# Nanobody design against a RelE/ParE family toxin

The target is a type II toxin-antitoxin system RelE/ParE family toxin from the PVC group.

Target sequence: MKRKITFYETAEGASPVEKFLRKQTVQVRKAVAAGFMHIQNDTNPEHLFRKMTATDGLWEIRIKQGGNIFRLLCFFHGSELIVVASGFQKKTQKTPRQEIKTAEARKKDYFRRQAQ

Starting nanobody, numbered sequentially along the chain: QVQLVESVGGLVQPGDSLRLSCAASGPRSLTASTAWFRQVPGKEREFVSHINMLDLTNYADSVEGRFTISRDSAKRTVYLQMNTLAPEDTAAYYCAASSIILPRPFYPSQYESWGQGTLVTVSS

A model of the two together, with the target as the first chain:
Amino acid sequence: MKRKITFYETAEGASPVEKFLRKQTVQVRKAVAAGFMHIQNDTNPEHLFRKMTATDGLWEIRIKQGGNIFRLLCFFHGSELIVVASGFQKKTQKTPRQEIKTAEARKKDYFRRQAQ
Amino acid sequence: QVQLVESVGGLVQPGDSLRLSCAASGPRSLTASTAWFRQVPGKEREFVSHINMLDLTNYADSVEGRFTISRDSAKRTVYLQMNTLAPEDTAAYYCAASSIILPRPFYPSQYESWGQGTLVTVSS
């Protein structure tokens, strides 16, 4: 295992990504887990895990299941820790601006609290 | 560190059911996944069941269909429901936790934290 994936937590300990994923079907959760395994082992195809342009260092994990696309926005902490900041389902190709703003705000919150 | 507290086990008859619990305290990131292992004296620790943060589960072949693992995130507790117990299920049962969201569940080395163990005896 070459990288770790973890979920962003609010200061109160809530995990929005965990909550989002627990609402999904078991088939979706299995597909997400398979994608995470590939990313952790650095064996993922490029389309599964890509850096997002015009963002503050965000990456996107794209999981396809049953004709639906599930998107997880994440960022690196160092070279070997990936922090998943948000998750959503959209059928469009373009990531909504609000999802990017949410993920960037969570990234800032994460590093502010780590700087202690 | 994480502390894992298992429920009290028990002495039961063949065919009975028993439910074990494993309550976690300490940093949540260190309990991203939880497993049960069991050990009979003189034998190696044996994988029983695993549940991860996405509520995906794995079972050893010897317990699949009889045992069910589940998680209560609010209580930070993982349960092992053991049905149709047989003398072969007699062992010390250990819960274990990992900071890895998706570990290789069968391997004890994937788990950084361990409970003290609780004895389950199935007699006839």

All structures and outcomes here are computed predictions, and none is measured in an experiment.

## 1. M53G

In the M53G variant, predicted recognition of the target is better. The CDR2 methionine rests against target F7 and E18, whereas glycine only grazes F7. Binder L54 gains contact with target V32, and framework R71 loses its salt bridge to target E18. Removing the side chain may let the loop settle differently in this background. M53G is carried forward.

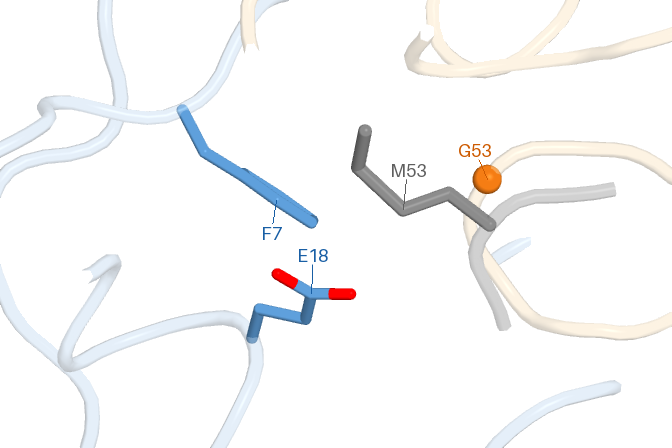
M53G beside target F7 and E18, with the old side chain in gray, the new residue in orange and target residues in blue. Only one of the repeated predictions is pictured each time, with dashes for its possible hydrogen bonds; only those that persist from model to model count as bonds in the text.

## 2. R28V

Relative to the running best, R28V is predicted to bind worse. The CDR1 arginine only brushes target E9 and G13. Valine sits against both and forms a backbone hydrogen bond to E9, which binder S29 also bonds. The added contacts do not explain the decline, but losing a positive charge near the acidic E9 might. R28 stays.

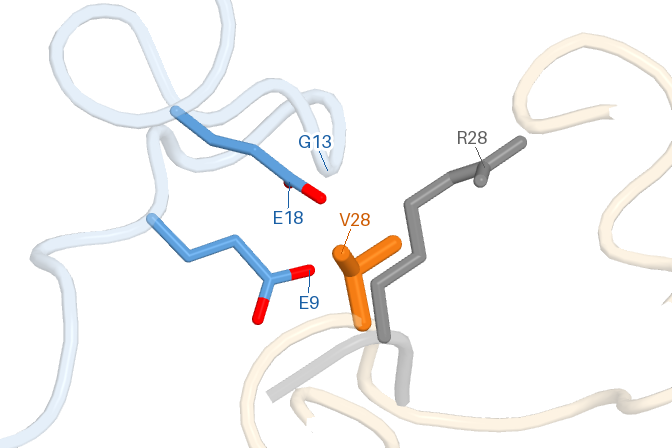
R28V with target E9, G13 and E18.

## 3. I100Y

Predicted affinity for the target after I100Y: improved. In CDR3, isoleucine lies against target K4, and tyrosine keeps that contact while reaching target L81. Binder S29 loses a backbone hydrogen bond to target E9. The longer aromatic side chain plausibly covers more of this partly polar surface. The running best now carries M53G and I100Y.

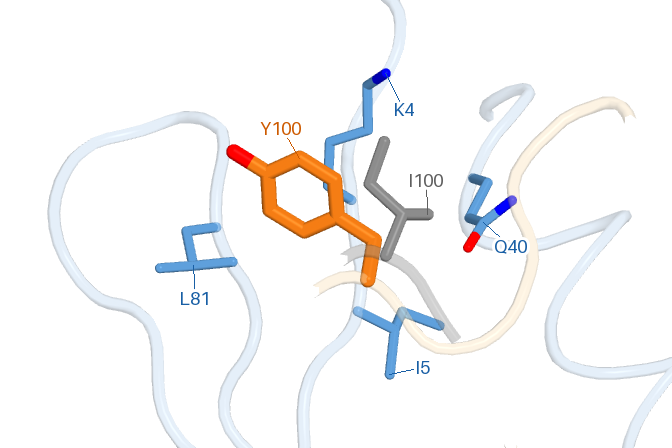
I100Y among target K4, I5, Q40 and L81.

## 4. A32N

In the A32N variant, modelled recognition of the target is intact, at about the same level. Alanine in CDR1 has no lasting contact, while asparagine hydrogen-bonds to target T6. Binder R28 also meets target G13, and binder S29 regains its backbone bond to target E9. These additions bring no clear benefit, so the mutation is set aside.

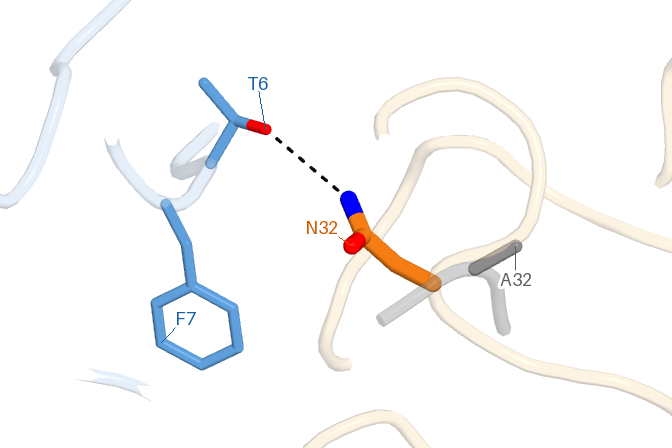
A32N near target T6 and F7.

## 5. Y100R

Relative to the running best, Y100R is expected to bind about the same. Arginine keeps tyrosine's contact with target K4, exchanges target L81 for M1, and hydrogen-bonds to the backbone of target R3. This suggests that a long side chain with a polar end serves here, with or without a ring. Y100 is retained.

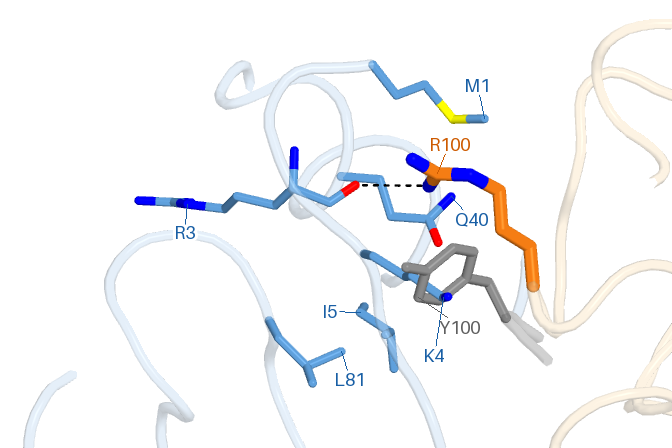
Y100R with target M1, R3, K4 and L81.

## 6. R28L

Computed affinity for the target after R28L: sharply reduced. Arginine now lies against target E9 and makes a backbone hydrogen bond to it. Leucine touches target E9 and G13 but lacks that bond. As with valine, a nonpolar side chain seems a poor substitute for a positive one beside this glutamate. The running best stands.

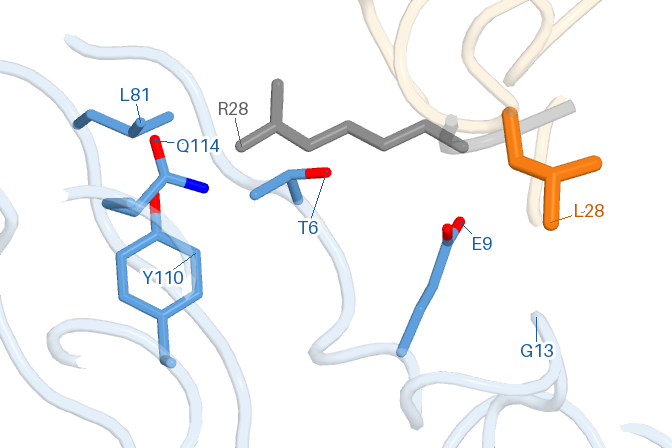
R28L near target T6, E9 and G13.

## 7. L56E, I101Y, L102H

With L56E, I101Y and L102H together, predicted recognition is far poorer. In CDR2, glutamate gives up leucine's contacts with target R29 and K30 and only skims A33. In CDR3, Y101 preserves the backbone pairing with target I5 and the contact with F36, but trades T6 and F7 for A33 and a backbone bond to Q40. H102 loses leucine's hold on target A33, F36, M37 and Q40.

Gains elsewhere, including the salt bridge from binder R71 to target E18, do not compensate. Making both leucines polar is a likely cost, though no mutation is isolated. None is kept.

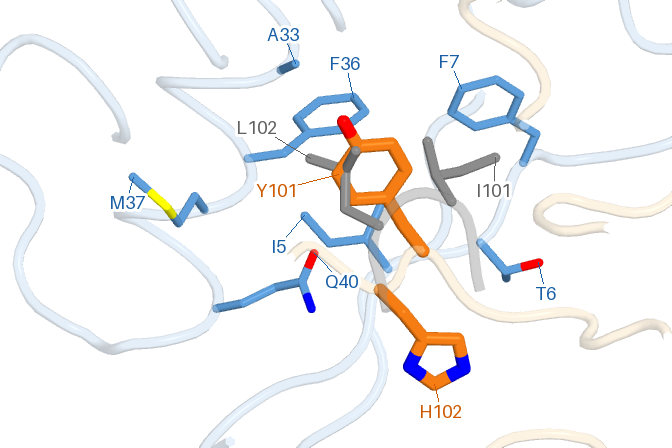
I101Y and L102H with target I5, F7, A33, F36, M37 and Q40.

## 8. L56S

Relative to the running best, L56S is predicted to bind much worse. Leucine lies along target R29 and K30, while serine makes no stable contact. Arginine and lysine have long hydrocarbon stems, which leucine can cover and serine is probably too short and polar to use. A new salt bridge from binder E112 to target K4 does not offset the loss. L56 stays.

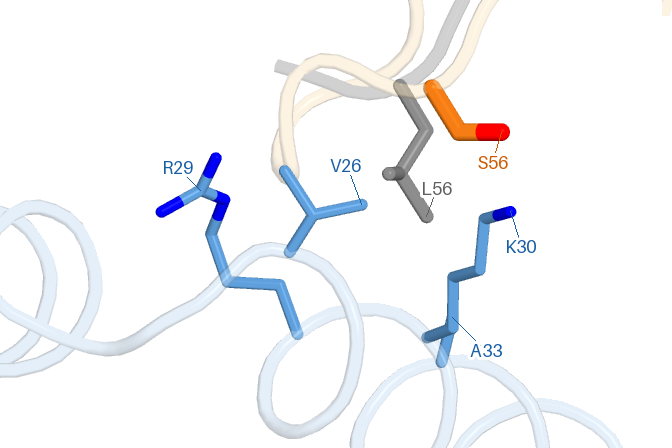
L56S facing target V26, R29, K30 and A33.

## 9. L54I

Modelled affinity for the target after L54I: greatly reduced. Both CDR2 residues make a backbone hydrogen bond to target R29 and touch A33. Isoleucine loses target V32 and leans on F7 and R29 instead. The isomers are similarly hydrophobic, so shape may matter in this pose, but the contacts do not account for so large a drop. L54 stays.

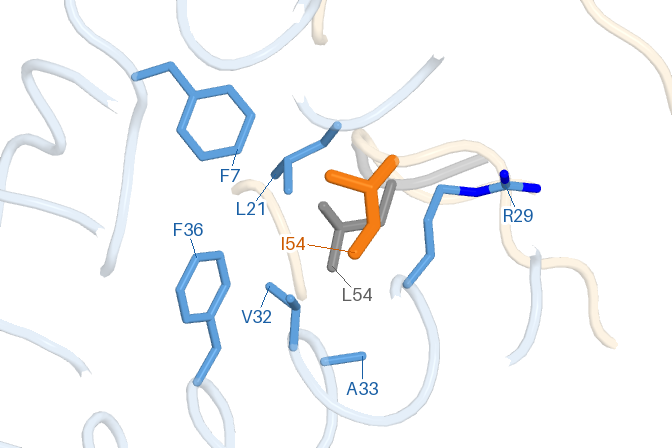
L54I among target F7, R29, V32 and A33.

## 10. R28L, L54I, L56H

In the variant combining R28L, L54I and L56H, predicted recognition is far poorer. The original residues engage target E9 and the helix around R29 to A33. The variant cannot be placed reliably, so its contacts are unknown. R28L and L54I are each damaging alone, leaving the histidine's share unclear. The variant is dropped.

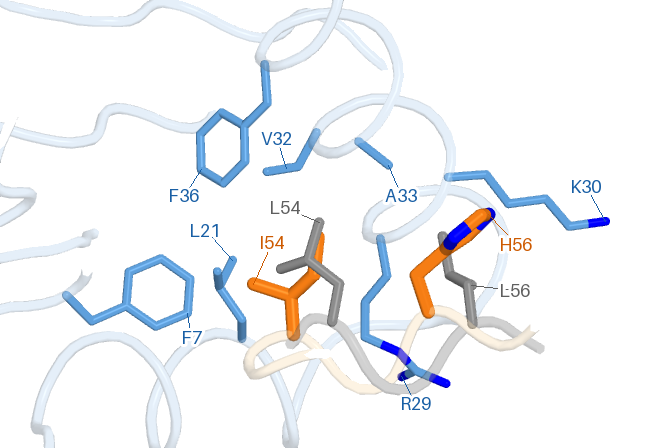
L54I and L56H with target R29, K30, V32 and A33.

## 11. T31L, L54E, Y100D

Relative to the running best, the T31L, L54E and Y100D variant is expected to bind much worse. Beforehand, binder T31 contacts target F7 and E18, binder L54 meets V32 and A33, and binder Y100 meets K4 and L81. No trustworthy arrangement emerges afterward. A carboxylate at the nonpolar site of L54 could be costly, but the effects cannot be separated. Nothing carries forward.

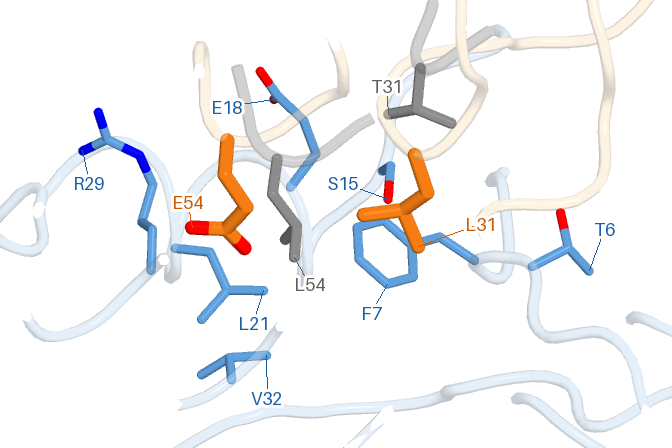
L54E and T31L laid onto the earlier design's pose, near target F7, E18, L21 and V32.

## 12. R28Y

Predicted affinity for the target after R28Y: sharply reduced. Tyrosine keeps the backbone hydrogen bond to target E9 but moves its packing to target E18, which it also hydrogen-bonds. Binder S29 adds bonds to E9. Valine, leucine and tyrosine all remove the positive charge, which may matter more than such added contacts. R28 remains.

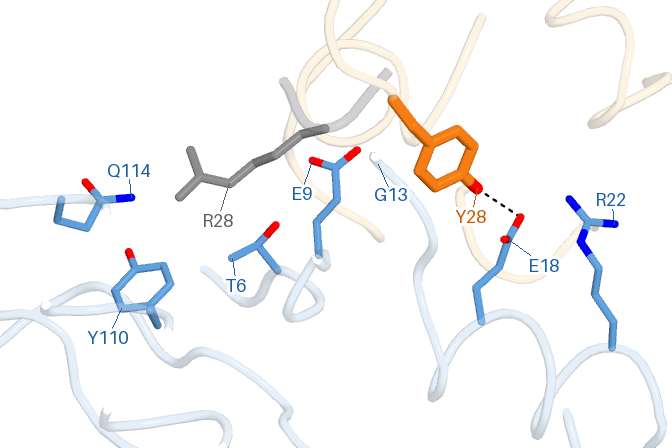
R28Y with target E9, G13, E18 and R22.

## 13. T31I, A32N, G53M

In the variant with T31I, A32N and G53M, predicted recognition is better. I31 gives up threonine's contacts with target F7 and E18. N32 hydrogen-bonds to the backbone of target I5, where alanine had no partner, and the restored M53 rests on target F7, which glycine only grazed.

The binder shifts: its R28 and R71 form salt bridges to target E9 and E18, respectively, and its L30 meets target K4. Binder Y100 leaves K4, and binder I101 leaves target T6 and F7. Since A32N alone is neutral and glycine earlier outperforms methionine, the benefit may depend on the combination and its new pose. All three mutations enter the running best.

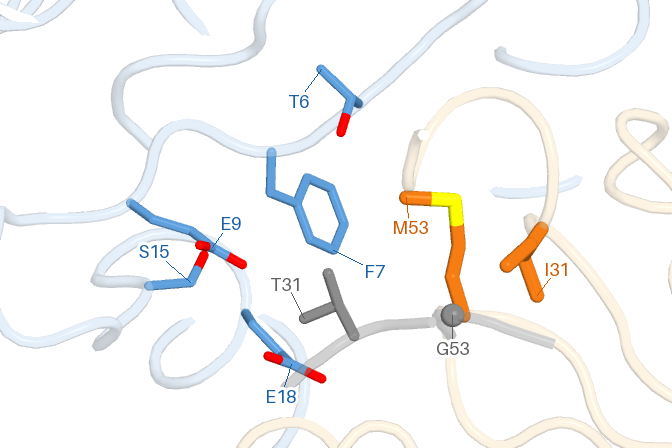
G53M and T31I beside target T6, F7 and E18.

## 14. L54W, I101Y, L102V

Relative to the running best, the L54W, I101Y and L102V variant is predicted to bind far worse. Tryptophan spreads across target F7, L21, R29, A33 and F36 but loses V32. Y101 gains bonds to the backbone of target I5 and A33 while losing M37 and Q40. V102 abandons leucine's contacts with target A33 and M37.

The pose moves, and binder R28 loses its salt bridge to target E9. The larger rings may displace the loops, or valine may lack reach. The running best holds.

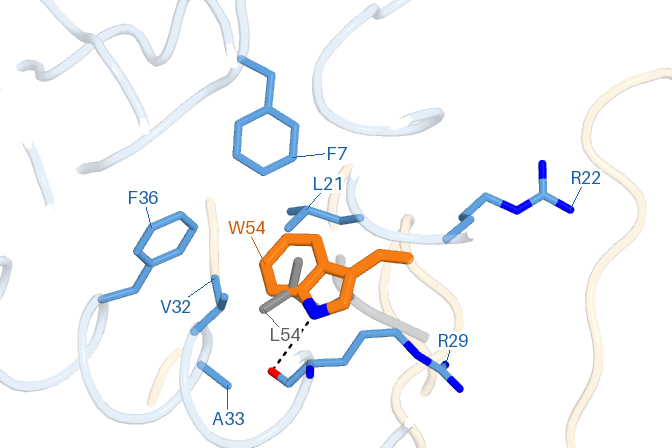
L54W among target F7, L21, R29, V32, A33 and F36.

## 15. S29T, L54H, L56Q

Computed affinity after S29T, L54H and L56Q: greatly reduced. In the running best, binder S29 touches target K4, while the CDR2 leucines cover target L21, R29, K30, V32 and A33. The variant's placement is too uncertain to assign contacts. Lost hydrophobic packing is a reasonable, unproven explanation. The mutations are discarded.

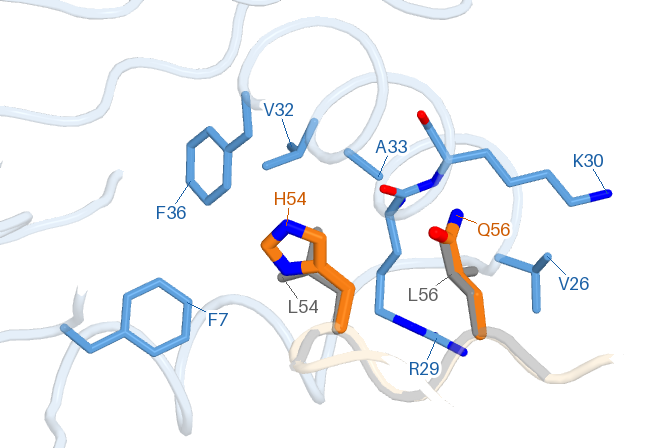
L54H and L56Q laid onto the earlier design's pose, near target R29, K30, V32 and A33.

## 16. S99L

In the S99L variant, modelled recognition is essentially unchanged. The CDR3 serine touches target M1 and makes a backbone hydrogen bond to target Q40, whereas leucine lies against target K4. Binder Y100 also reaches K4, binder L30 moves from K4 to target T6, and binder R28 loses its packing and salt bridge with target E9. Gains and losses appear to balance, and S99 stays.

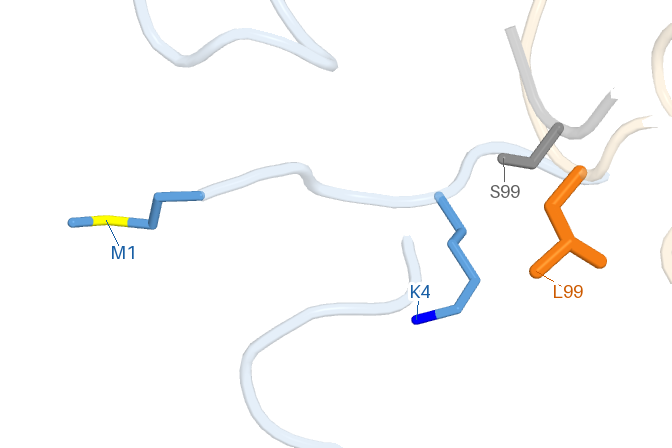
S99L beside target M1 and K4.

## 17. S29A, D55Y, L56T

Relative to the running best, the S29A, D55Y and L56T variant is expected to bind much worse. Binder A29 leaves target K4 and only brushes T6. Y55 replaces aspartate's salt bridge to target R22 with packing against E18 and R22 and a hydrogen bond to E18. T56 loses target R29 and K30, and the pose changes. The loss at position 56 echoes L56S, though the missing salt bridge may also contribute. None is adopted.

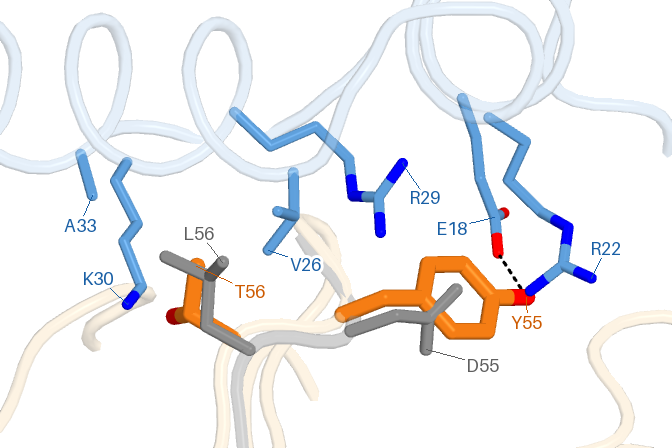
D55Y and L56T with target E18, R22, R29 and K30.

## 18. L54V

Predicted affinity for the target after L54V: about unchanged. Valine keeps the backbone hydrogen bond to target R29 and rests against that residue, giving up target L21, V32 and A33. A smaller hydrophobic residue thus seems acceptable. The contacts do not explain why isoleucine fares so much worse, although that test uses an earlier background. L54 is retained.

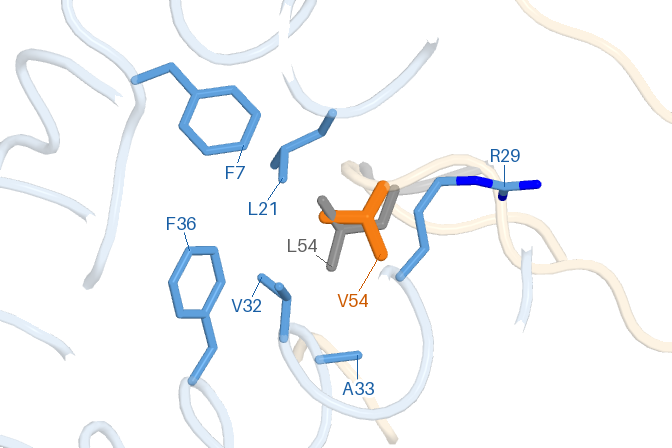
L54V among target L21, R29, V32 and A33.

## 19. N32W, M53N, I101K

With N32W, M53N and I101K, predicted recognition is far poorer. W32 exchanges asparagine's bond to the target I5 backbone for contact with F7 and F36. N53 only skims target F7 and E18, where methionine rests on F7. K101 keeps target A33 and Q40 but loses F36 and M37. A charge on that nonpolar patch is plausibly unfavorable, though its effect is not isolated. The running best stands.

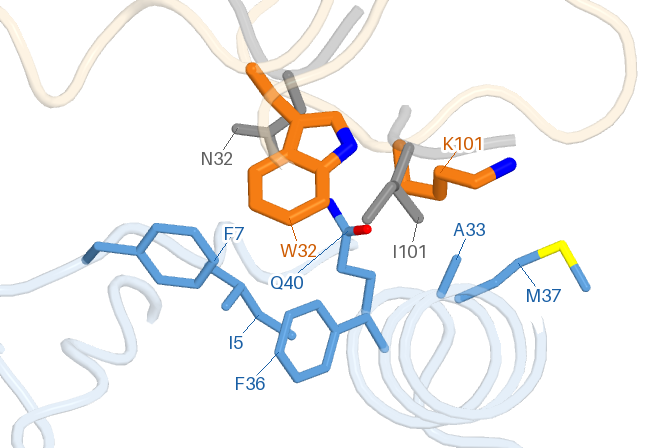
I101K and N32W with target I5, F7, F36 and M37.

## The final design and what the target wants

The overall best is variant 13, predicted to bind far better than the start. It differs by T31I, A32N and I100Y, with position 53 back at methionine.

Final sequence: QVQLVESVGGLVQPGDSLRLSCAASGPRSLINSTAWFRQVPGKEREFVSHINMLDLTNYADSVEGRFTISRDSAKRTVYLQMNTLAPEDTAAYYCAASSYILPRPFYPSQYESWGQGTLVTVSS

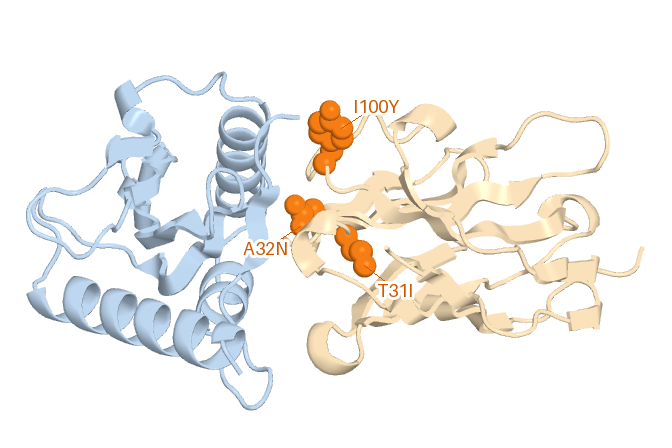
The final complex, with the target in pale blue, the binder in pale orange and side chains that differ from the start as orange spheres.

The predictions favor aliphatic side chains against the target's helical surface. Binder L56 covers target R29 and K30, and every variant making it polar falls sharply. Binder L54 meets target L21, V32 and A33, with valine tolerated in the final background. Binder I101 and L102 cover the patch around target A33, F36 and M37, although their replacements are tested only in combinations.

Around this core, the predictions favor arginine at binder position 28, near target E9, and a long, polar-tipped residue such as tyrosine or arginine at 100. The final model also pairs binder D55 with target R22, binder R71 with target E18, and binder N32 with the target I5 backbone. Binder positions 31, 32 and 53 are best judged together.

The predictions argue against uncharged replacements for R28, polar or charged residues in the hydrophobic core, and assuming that a conservative swap such as L54I is safe. Extra contacts alone do not ensure better predicted binding.